# Side-chain swaps in a minibinder against an actinomycete single-stranded DNA-binding protein

The binder covered a surface formed mainly by β-strands of a single-stranded DNA-binding protein from Actinomycetes. Exposed aromatic side chains lay there among several arginines, with acidic residues and a short loop nearby. All structures were modelled, and every effect on binding is a prediction drawn from them.

Target sequence: MTAPTSRVRSQPPDEVVPYRNEVVLVGRLAAAVVERPLPSGDLLATWRLIVARPPATRTVAHGTAGVDTIDCRAWSSRVRRQSQRWEPGDVIELYGALRRRFWRSATGPASRYEVDVVTAHKFRADSRNRSGGSRRVSAAGGSPAPLRAWV

Starting binder, a 71-residue helical miniprotein: GKKELFEELQKLAKDMESKFYTKVVKEVGGDDFSDLFYLMNFILENTEDEEIKAKAREVAKKVRALRAAEQ

Backbone model:
Amino acid sequence: MTAPTSRVRSQPPDEVVPYRNEVVLVGRLAAAVVERPLPSGDLLATWRLIVARPPATRTVAHGTAGVDTIDCRAWSSRVRRQSQRWEPGDVIELYGALRRRFWRSATGPASRYEVDVVTAHKFRADSRNRSGGSRRVSAAGGSPAPLRAWV
Amino acid sequence: GKKELFEELQKLAKDMESKFYTKVVKEVGGDDFSDLFYLMNFILENTEDEEIKAKAREVAKKVRALRAAEQ
Repeated sequence: MTAPTSRVRSQPPDEVVPYRNEVVLVGRLAAAVVERPLPSGDLLATWRLIVARPPATRTVAHGTAGVDTIDCRAWSSRVRRQSQRWEPGDVIELYGALRRRFWRSATGPASRYEVDVVTAHKFRADSRNRSGGSRRVSAAGGSPAPLRAWV
Repeated sequence: GKKELFEELQKLAKDMESKFYTKVVKEVGGDDFSDLFYLMNFILENTEDEEIKAKAREVAKKVRALRAAEQ
């Protein structure tokens, strides 16, 4: 006979499981951001971001466009107000979490994954390198950049 | 705080007595303001029970007040 089957791991049920849910995207705004009121009276902004794929992933034989179109939403008033100034084609960098959203459809329960955006801004290669000579990382503190800054 | 308000919303979702809505509550899973806003609006959009809706609106007011206090 086979060895006894262990149904669970040795871990206690309340042990904190390591986790990570971080999304970083850079892409082009597909269309103007839509902002709509919700039944609670809060506002929700939604948009789609067109993210290019590296050339090595392109499927030439089938005419694939070589992009991913990613659904994004924002609840934060700061991000919503920023998004009202964006125009189609603007390059946006955003940070957030991948979230599953549910709704009822004519054929029953449905869901999709969306990015729940925490911060976003128009992408600029030199946004942190103002060359006015007036601002540099302070030498007085010598503090290293936060380790997670590169992610 | 946010945890207690989330638990109130979970109880309301369970009162909707639907396997689908119970699953949604488990999938939303957190006490972050984004999760609270999503769940309370999910409830408001998916029930015709006016008592449940009224309670969800009361929670919504508390969520907005809590968010304002934390800013």

Each round applied its swaps to the best design so far and was compared with that design.

## Round 1: phenylalanine 20 to asparagine, lysine 23 to leucine

With these swaps, the binder was predicted to hold the target far less firmly. In helix 2, Phe20 had rested against target Phe102, Trp103 and Pro109, while Lys23 sat near the like-charged target Arg100. The variant had no reliable pose and was dropped. Losing the ring may have outweighed any relief from repulsion.

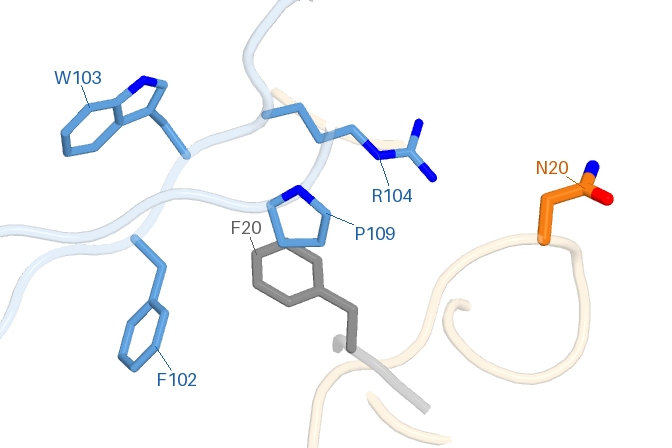
Phenylalanine 20 to asparagine, overlaid on the earlier pose near target Phe102, Trp103 and Pro109, with the old side chain gray, the new orange and target residues blue. These views use one predicted model apiece and draw its polar contacts as dashes; the discussion ignores those that don't recur across predictions.

## Round 2: phenylalanine 20 to methionine, serine 34 to phenylalanine, glutamate 45 to leucine

Together, these swaps severely compromised predicted affinity, leaving the binder's placement uncertain. In helix 3, Ser34 had touched target Trp75 and hydrogen-bonded to target Asp116, a bond phenylalanine cannot make. Glu45 had leaned on target Pro39. With the Phe20 ring also gone, no single cause could be assigned.

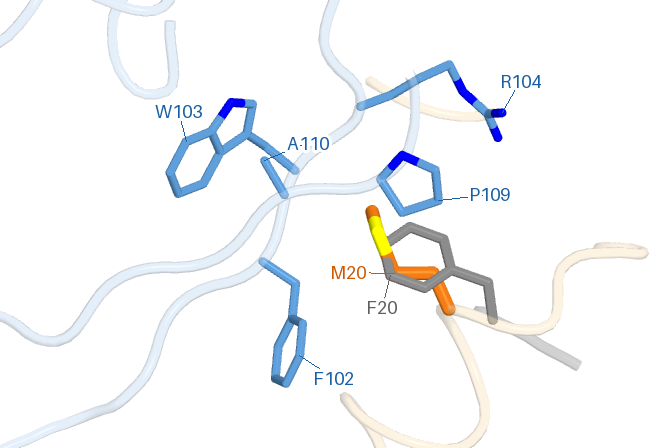
Phenylalanine 20 to methionine, near target Phe102, Trp103 and Pro109.

## Round 3: tyrosine 21 to glutamate, asparagine 41 to methionine

When this pair was applied, computed binding fell steeply and no dependable complex emerged. Tyr21 had packed against and hydrogen-bonded to target Arg104. Asn41 had touched target Leu38 and bonded to both the backbone and side chain of target Ser40, a polar role poorly suited to methionine.

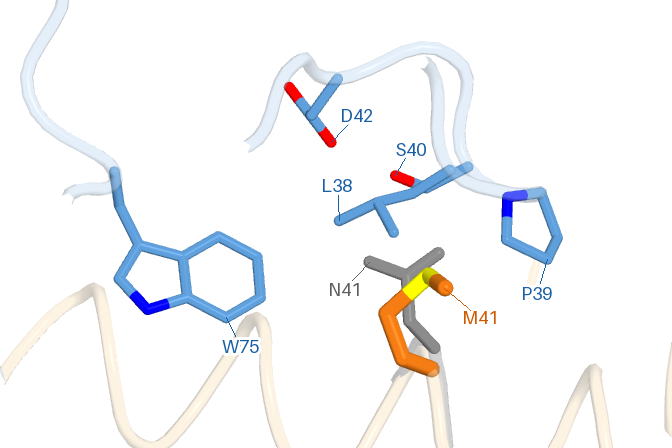
Asparagine 41 to methionine, overlaid on the earlier pose near target Leu38 and Ser40.

## Round 4: phenylalanine 20 to leucine, tyrosine 38 to arginine

These swaps rendered the modelled binder much less potent, without a trustworthy pose. Tyr38, in helix 3, had lain against target Arg101 and hydrogen-bonded to the backbone of target Phe102. Arginine would bring positive charge into an already basic patch, although losing Phe20 may also have contributed.

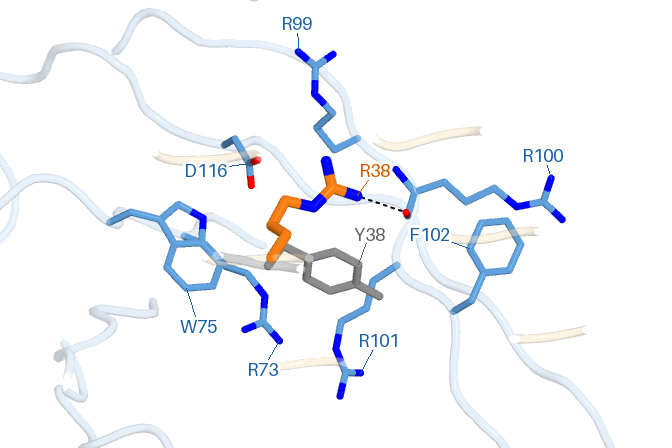
Tyrosine 38 to arginine, near target Arg73, Arg101 and Phe102.

## Round 5: aspartate 35 to asparagine, arginine 57 to leucine

This variant showed improved predicted binding and became the best design so far. Asp35 had only grazed target Arg99, whereas Asn35 hydrogen-bonded to target Arg101. In helix 4, Arg57 had lacked a steady partner, while Leu57 brushed target Pro39 and Ser40. Binder Val28 also gained packing against target Phe102. The new bond or the extra nonpolar contact could explain the gain.

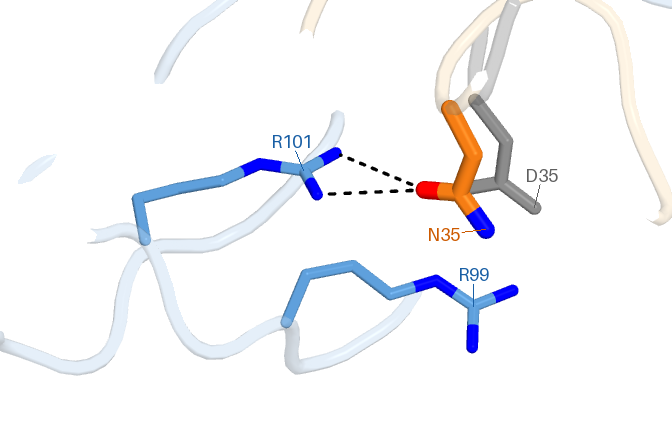
Aspartate 35 to asparagine, near target Arg99 and Arg101.

## Round 6: glutamate 27 to glutamine, serine 34 to glutamate, methionine 40 to valine

In silico, this trio looked like a major downgrade, with no credible pose. Glu27 had formed a salt bridge with target Arg100, which neutral glutamine cannot retain. Ser34 had hydrogen-bonded to target Trp75 and Asp116, and glutamate there might repel the latter. Met40 had only skimmed target Ser40 and Asp42.

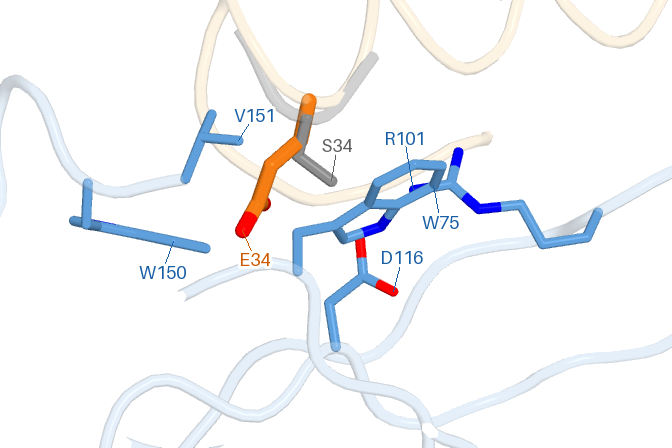
Serine 34 to glutamate, overlaid on the earlier pose near target Trp75 and Asp116.

## Round 7: tyrosine 21 to lysine, serine 34 to valine

With both swaps, the binder was expected to grip far less firmly, and its position was unresolved. Lysine put a positive charge where Tyr21 had met target Arg104. Valine lacked the hydroxyl that had linked Ser34 to target Trp75 and Asp116. Either could have been costly.

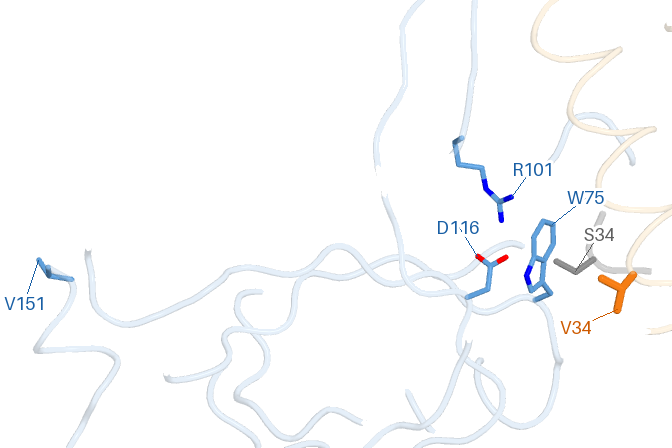
Serine 34 to valine, near target Trp75 and Asp116.

## Round 8: phenylalanine 37 to methionine, phenylalanine 42 to leucine

Introduced together, these swaps sharply lowered predicted affinity and gave no settled complex. In helix 3, Phe37 had packed against target Asp42 and Trp75, and Phe42 against target Phe102. Both replacements stayed hydrophobic, suggesting that shape mattered at one site or both.

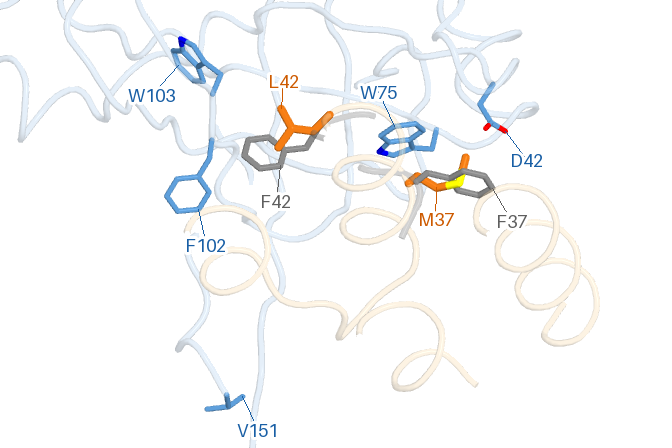
Phenylalanine 37 to methionine and phenylalanine 42 to leucine, near target Asp42, Trp75 and Phe102.

## Round 9: tyrosine 21 to arginine, phenylalanine 33 to tyrosine

Once these swaps were made, modelled binding went down greatly and the pose became unreliable. Arginine in place of Tyr21 might have been repelled by target Arg104. Phe33 had made only glancing contact with target Val151, which revealed little about the added hydroxyl.

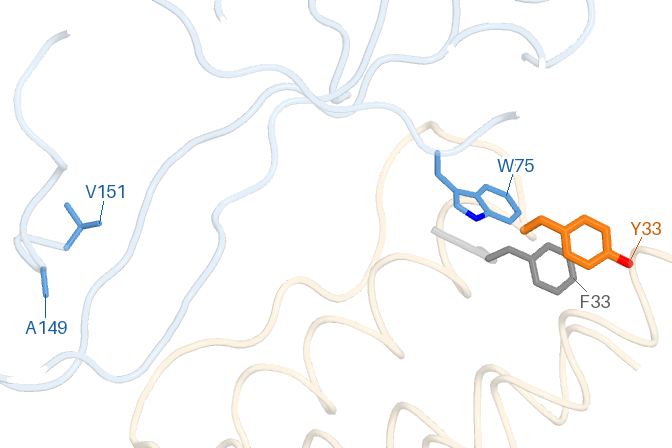
Phenylalanine 33 to tyrosine, near target Trp75 and Val151.

## Round 10: phenylalanine 37 to valine, arginine 67 to histidine

This pair made the binder more potent in the prediction and was carried forward. Val37 kept the packing against target Asp42 and Trp75, so a ring was unnecessary there. Arg67, in helix 4, had made no lasting contact, but His67 packed against target Trp75, as did binder Phe33. The smaller valine may have let these rings gather around the tryptophan. The gain came despite binder Asp32 now lying near the like-charged target Asp116.

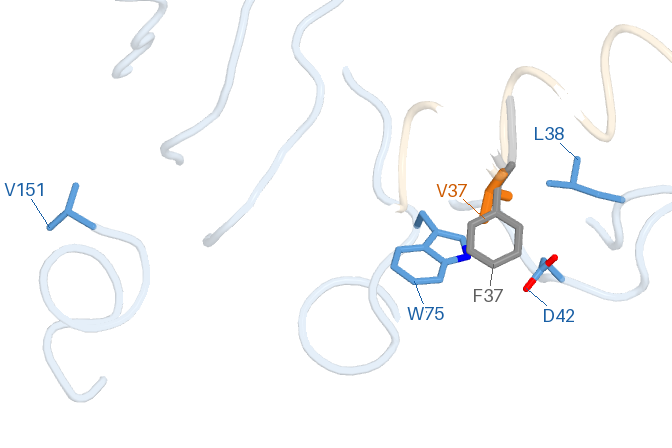
Phenylalanine 37 to valine, near target Asp42 and Trp75.

## Round 11: phenylalanine 20 to proline, arginine 64 to lysine

The variant showed greatly reduced computed binding and could not be placed reliably. Phe20 had contacted target Phe102, Arg104 and Pro109, and proline could also distort its helix. Arg64, in helix 4, had salt-bridged to target Asp42 and hydrogen-bonded to the backbone of target Ser40. Lysine kept the charge but might not span both partners.

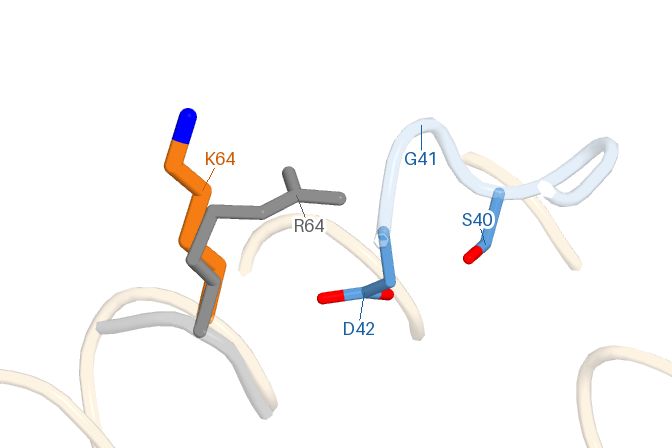
Arginine 64 to lysine, overlaid on the earlier pose near target Ser40 and Asp42.

## Round 12: asparagine 35 to aspartate, asparagine 41 to aspartate

Modelling marked these swaps as a large step down, with no convincing pose. The first reverted the residue that had bonded to target Arg101. The second removed the hydrogen-bond donor of Asn41, a partner of target Ser40, and put negative charge near target Asp42, plausibly disrupting that site.

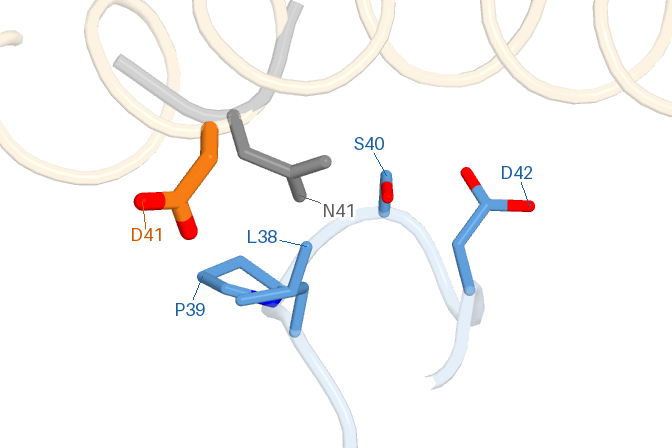
Asparagine 41 to aspartate, near target Ser40 and Asp42.

## Round 13: glutamate 27 to arginine, phenylalanine 42 to isoleucine, leucine 57 to glutamine

With this trio, the predicted hold was much weaker and the binding mode uncertain. Arg27 reversed the charge that had paired with target Arg100. Ile42 removed a ring from beside target Phe102, and Gln57 made a light contact with target Pro39 and Ser40 polar. Their effects could not be separated.

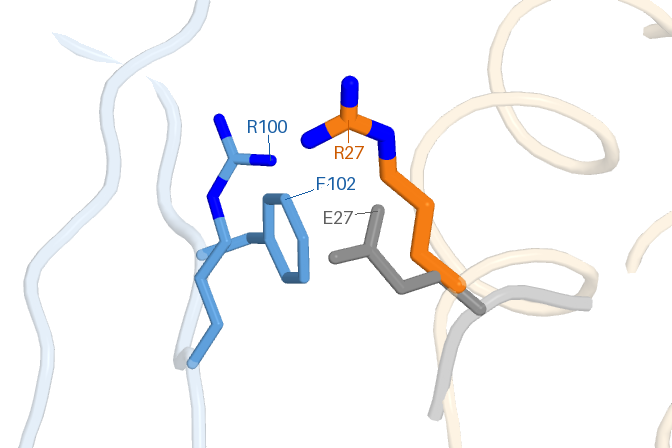
Glutamate 27 to arginine, overlaid on the earlier pose near target Arg100 and Phe102.

## Round 14: tyrosine 38 to phenylalanine, arginine 64 to lysine

These conservative swaps badly compromised expected affinity and yielded no dependable pose. Phenylalanine kept the ring that had lain against target Arg73 and Arg101, but lacked the hydroxyl for bonding to the target Phe102 backbone. Lysine again replaced Arg64, so backbone hydrogen bonds may have suffered at both sites.

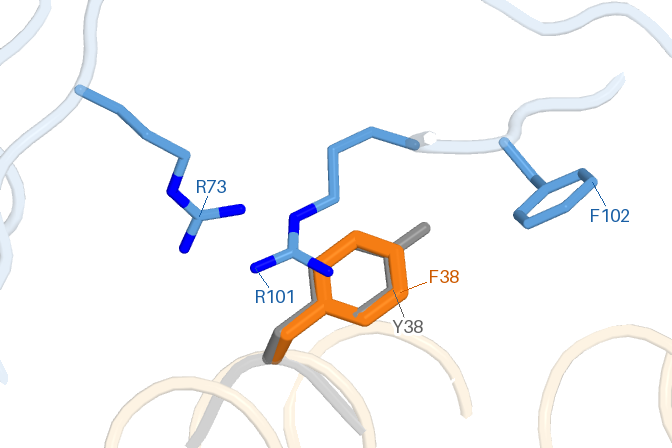
Tyrosine 38 to phenylalanine, overlaid on the earlier pose near target Arg73, Arg101 and Phe102.

## Round 15: glutamine 10 to leucine, lysine 14 to glutamate, methionine 40 to alanine

When these swaps were applied, predicted binding went up, and all three were kept. Positions 10 and 14, in helix 1, had no steady target contact before or after. Ala40 gave up methionine's faint contact with target Ser40 and Asp42, while binder Leu57 and Arg64 now packed against those residues, respectively. Binder Phe20 lost contact with target Arg104. Trimming methionine may have let helix 4 settle closer, but the contacts did not explain any contribution from helix 1.

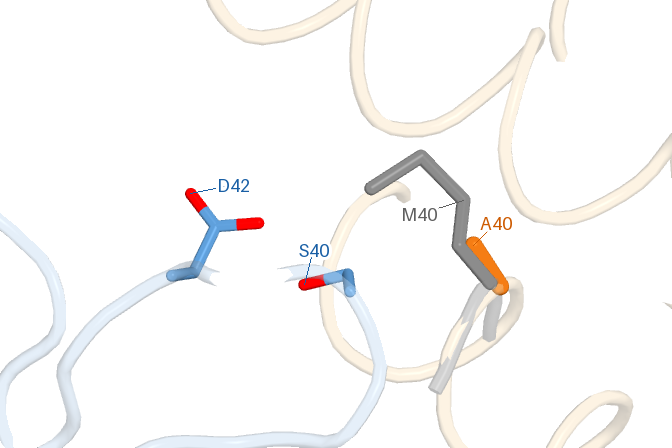
Methionine 40 to alanine, near target Ser40 and Asp42.

## Round 16: phenylalanine 20 to leucine, lysine 26 to asparagine

These swaps left the binder far less potent in the model. Leu20 still reached target Pro109 but no longer target Phe102, which binder Glu27 also stopped touching. Position 26 had no steady partner in either form, making the lost aromatic packing the likelier cause.

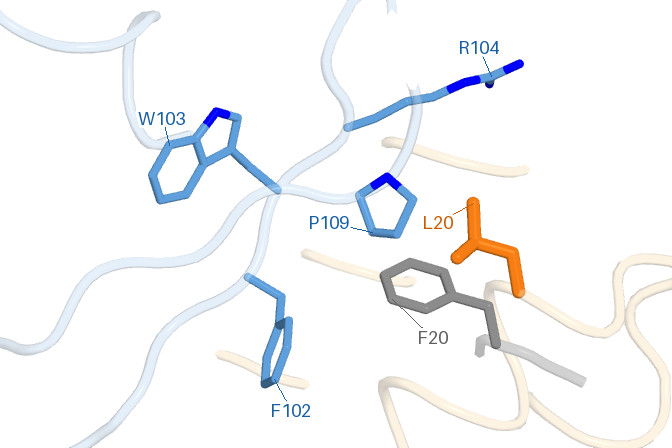
Phenylalanine 20 to leucine, near target Phe102 and Pro109.

## Round 17: phenylalanine 20 to glutamine, aspartate 32 to asparagine

This variant showed much poorer predicted binding. Gln20 lost the packing against target Phe102 and Pro109, and Asn32, in a loop, lost the salt bridge to target Arg99 along with the repulsion from target Asp116. The binder shifted, and its Tyr21, Val28 and Arg64 lost packing against target Arg104, Phe102 and Asp42, respectively. New contacts from Ser34 to target Trp75 and Arg64 to target Gly41 evidently did not compensate.

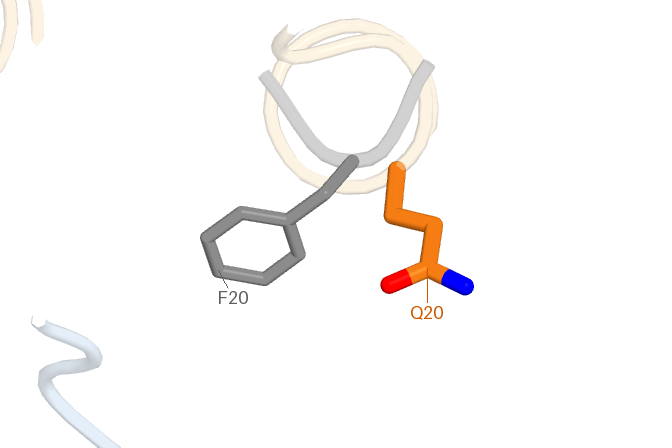
Phenylalanine 20 to glutamine, with the old binder overlaid on the new pose and no target residue close enough to draw.

## Round 18: asparagine 41 to isoleucine, leucine 44 to tyrosine, leucine 57 to phenylalanine

Computationally, this set looked like a severe downgrade, lacking any reliable pose. All three original residues had touched target Ser40, and Leu44 also target Pro39. Isoleucine could not supply the hydrogen bonds of Asn41, and the larger rings may have crowded the target loop.

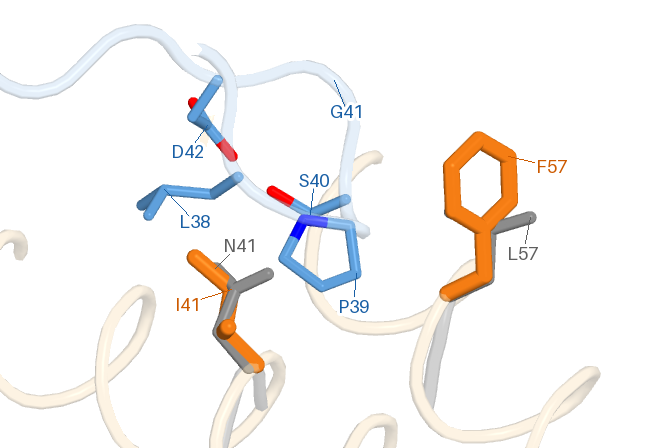
Asparagine 41 to isoleucine and leucine 57 to phenylalanine, overlaid on the earlier pose near target Pro39 and Ser40.

## Round 19: phenylalanine 20 to methionine, glutamate 45 to asparagine

With these swaps, the binder was predicted to hold on far more weakly, in no well-defined position. Flexible methionine may have replaced the flat ring poorly against target Phe102 and Pro109, and asparagine may have been too short to reach target Pro39 as Glu45 had.

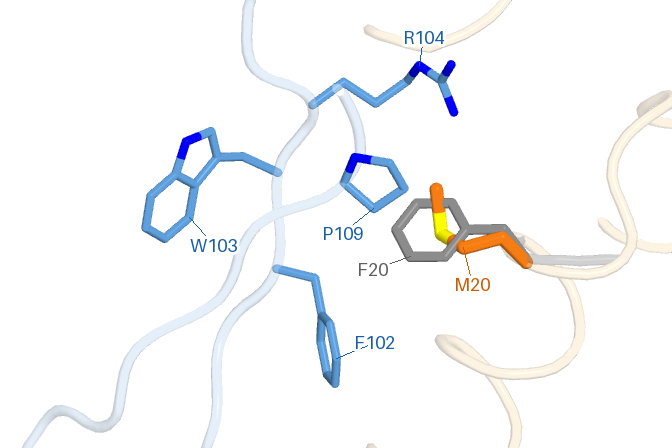
Phenylalanine 20 to methionine, overlaid on the earlier pose near target Phe102 and Pro109.

## The final design and what this target wants

The best design overall came from round 15 and included the swaps from rounds 5 and 10. It was predicted to bind far better than the start, with a confidently modelled interface.

Final binder: GKKELFEELLKLAEDMESKFYTKVVKEVGGDDFSNLVYLANFILENTEDEEIKAKALEVAKKVRALHAAEQ

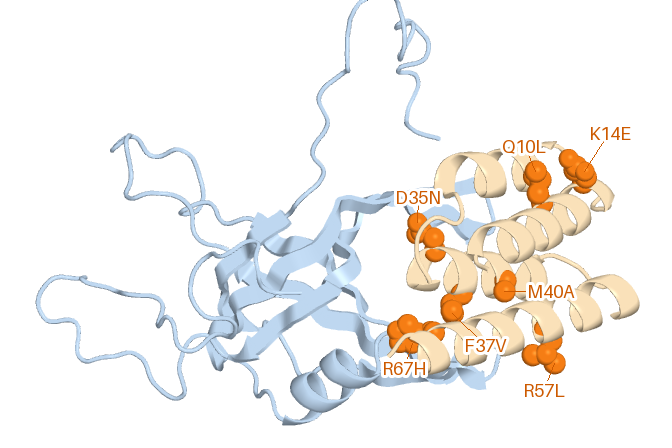
The final complex, with the target pale blue, the binder pale orange and side chains that differ from the start as orange spheres.

Because swaps always came in groups, individual preferences remained inferences. The predictions favored nonpolar cover for the target's exposed rings: binder Phe20, Val24, Val28 and Phe42 around target Phe102, and Phe33, Val37 and His67 around target Trp75. Every variant lacking Phe20 fared far worse.

Along the target's arginines, the models favored acidic Glu27 and Asp32 opposite Arg100 and Arg99, tyrosines 21 and 38 against Arg104 and Arg101, and neutral Asn35 bonding to Arg101. Elsewhere they favored a small hydroxyl at binder position 34 for target Asp116, Asn41 for target Ser40, and Arg64 for target Asp42. Leucines 44 and 57 suited the target loop, with a small residue at binder position 40.

The predictions argued against placing positive charge opposite the target's arginines, crowding its Pro39–Ser40 loop, or removing hydrogen-bonding groups, even through swaps that looked conservative.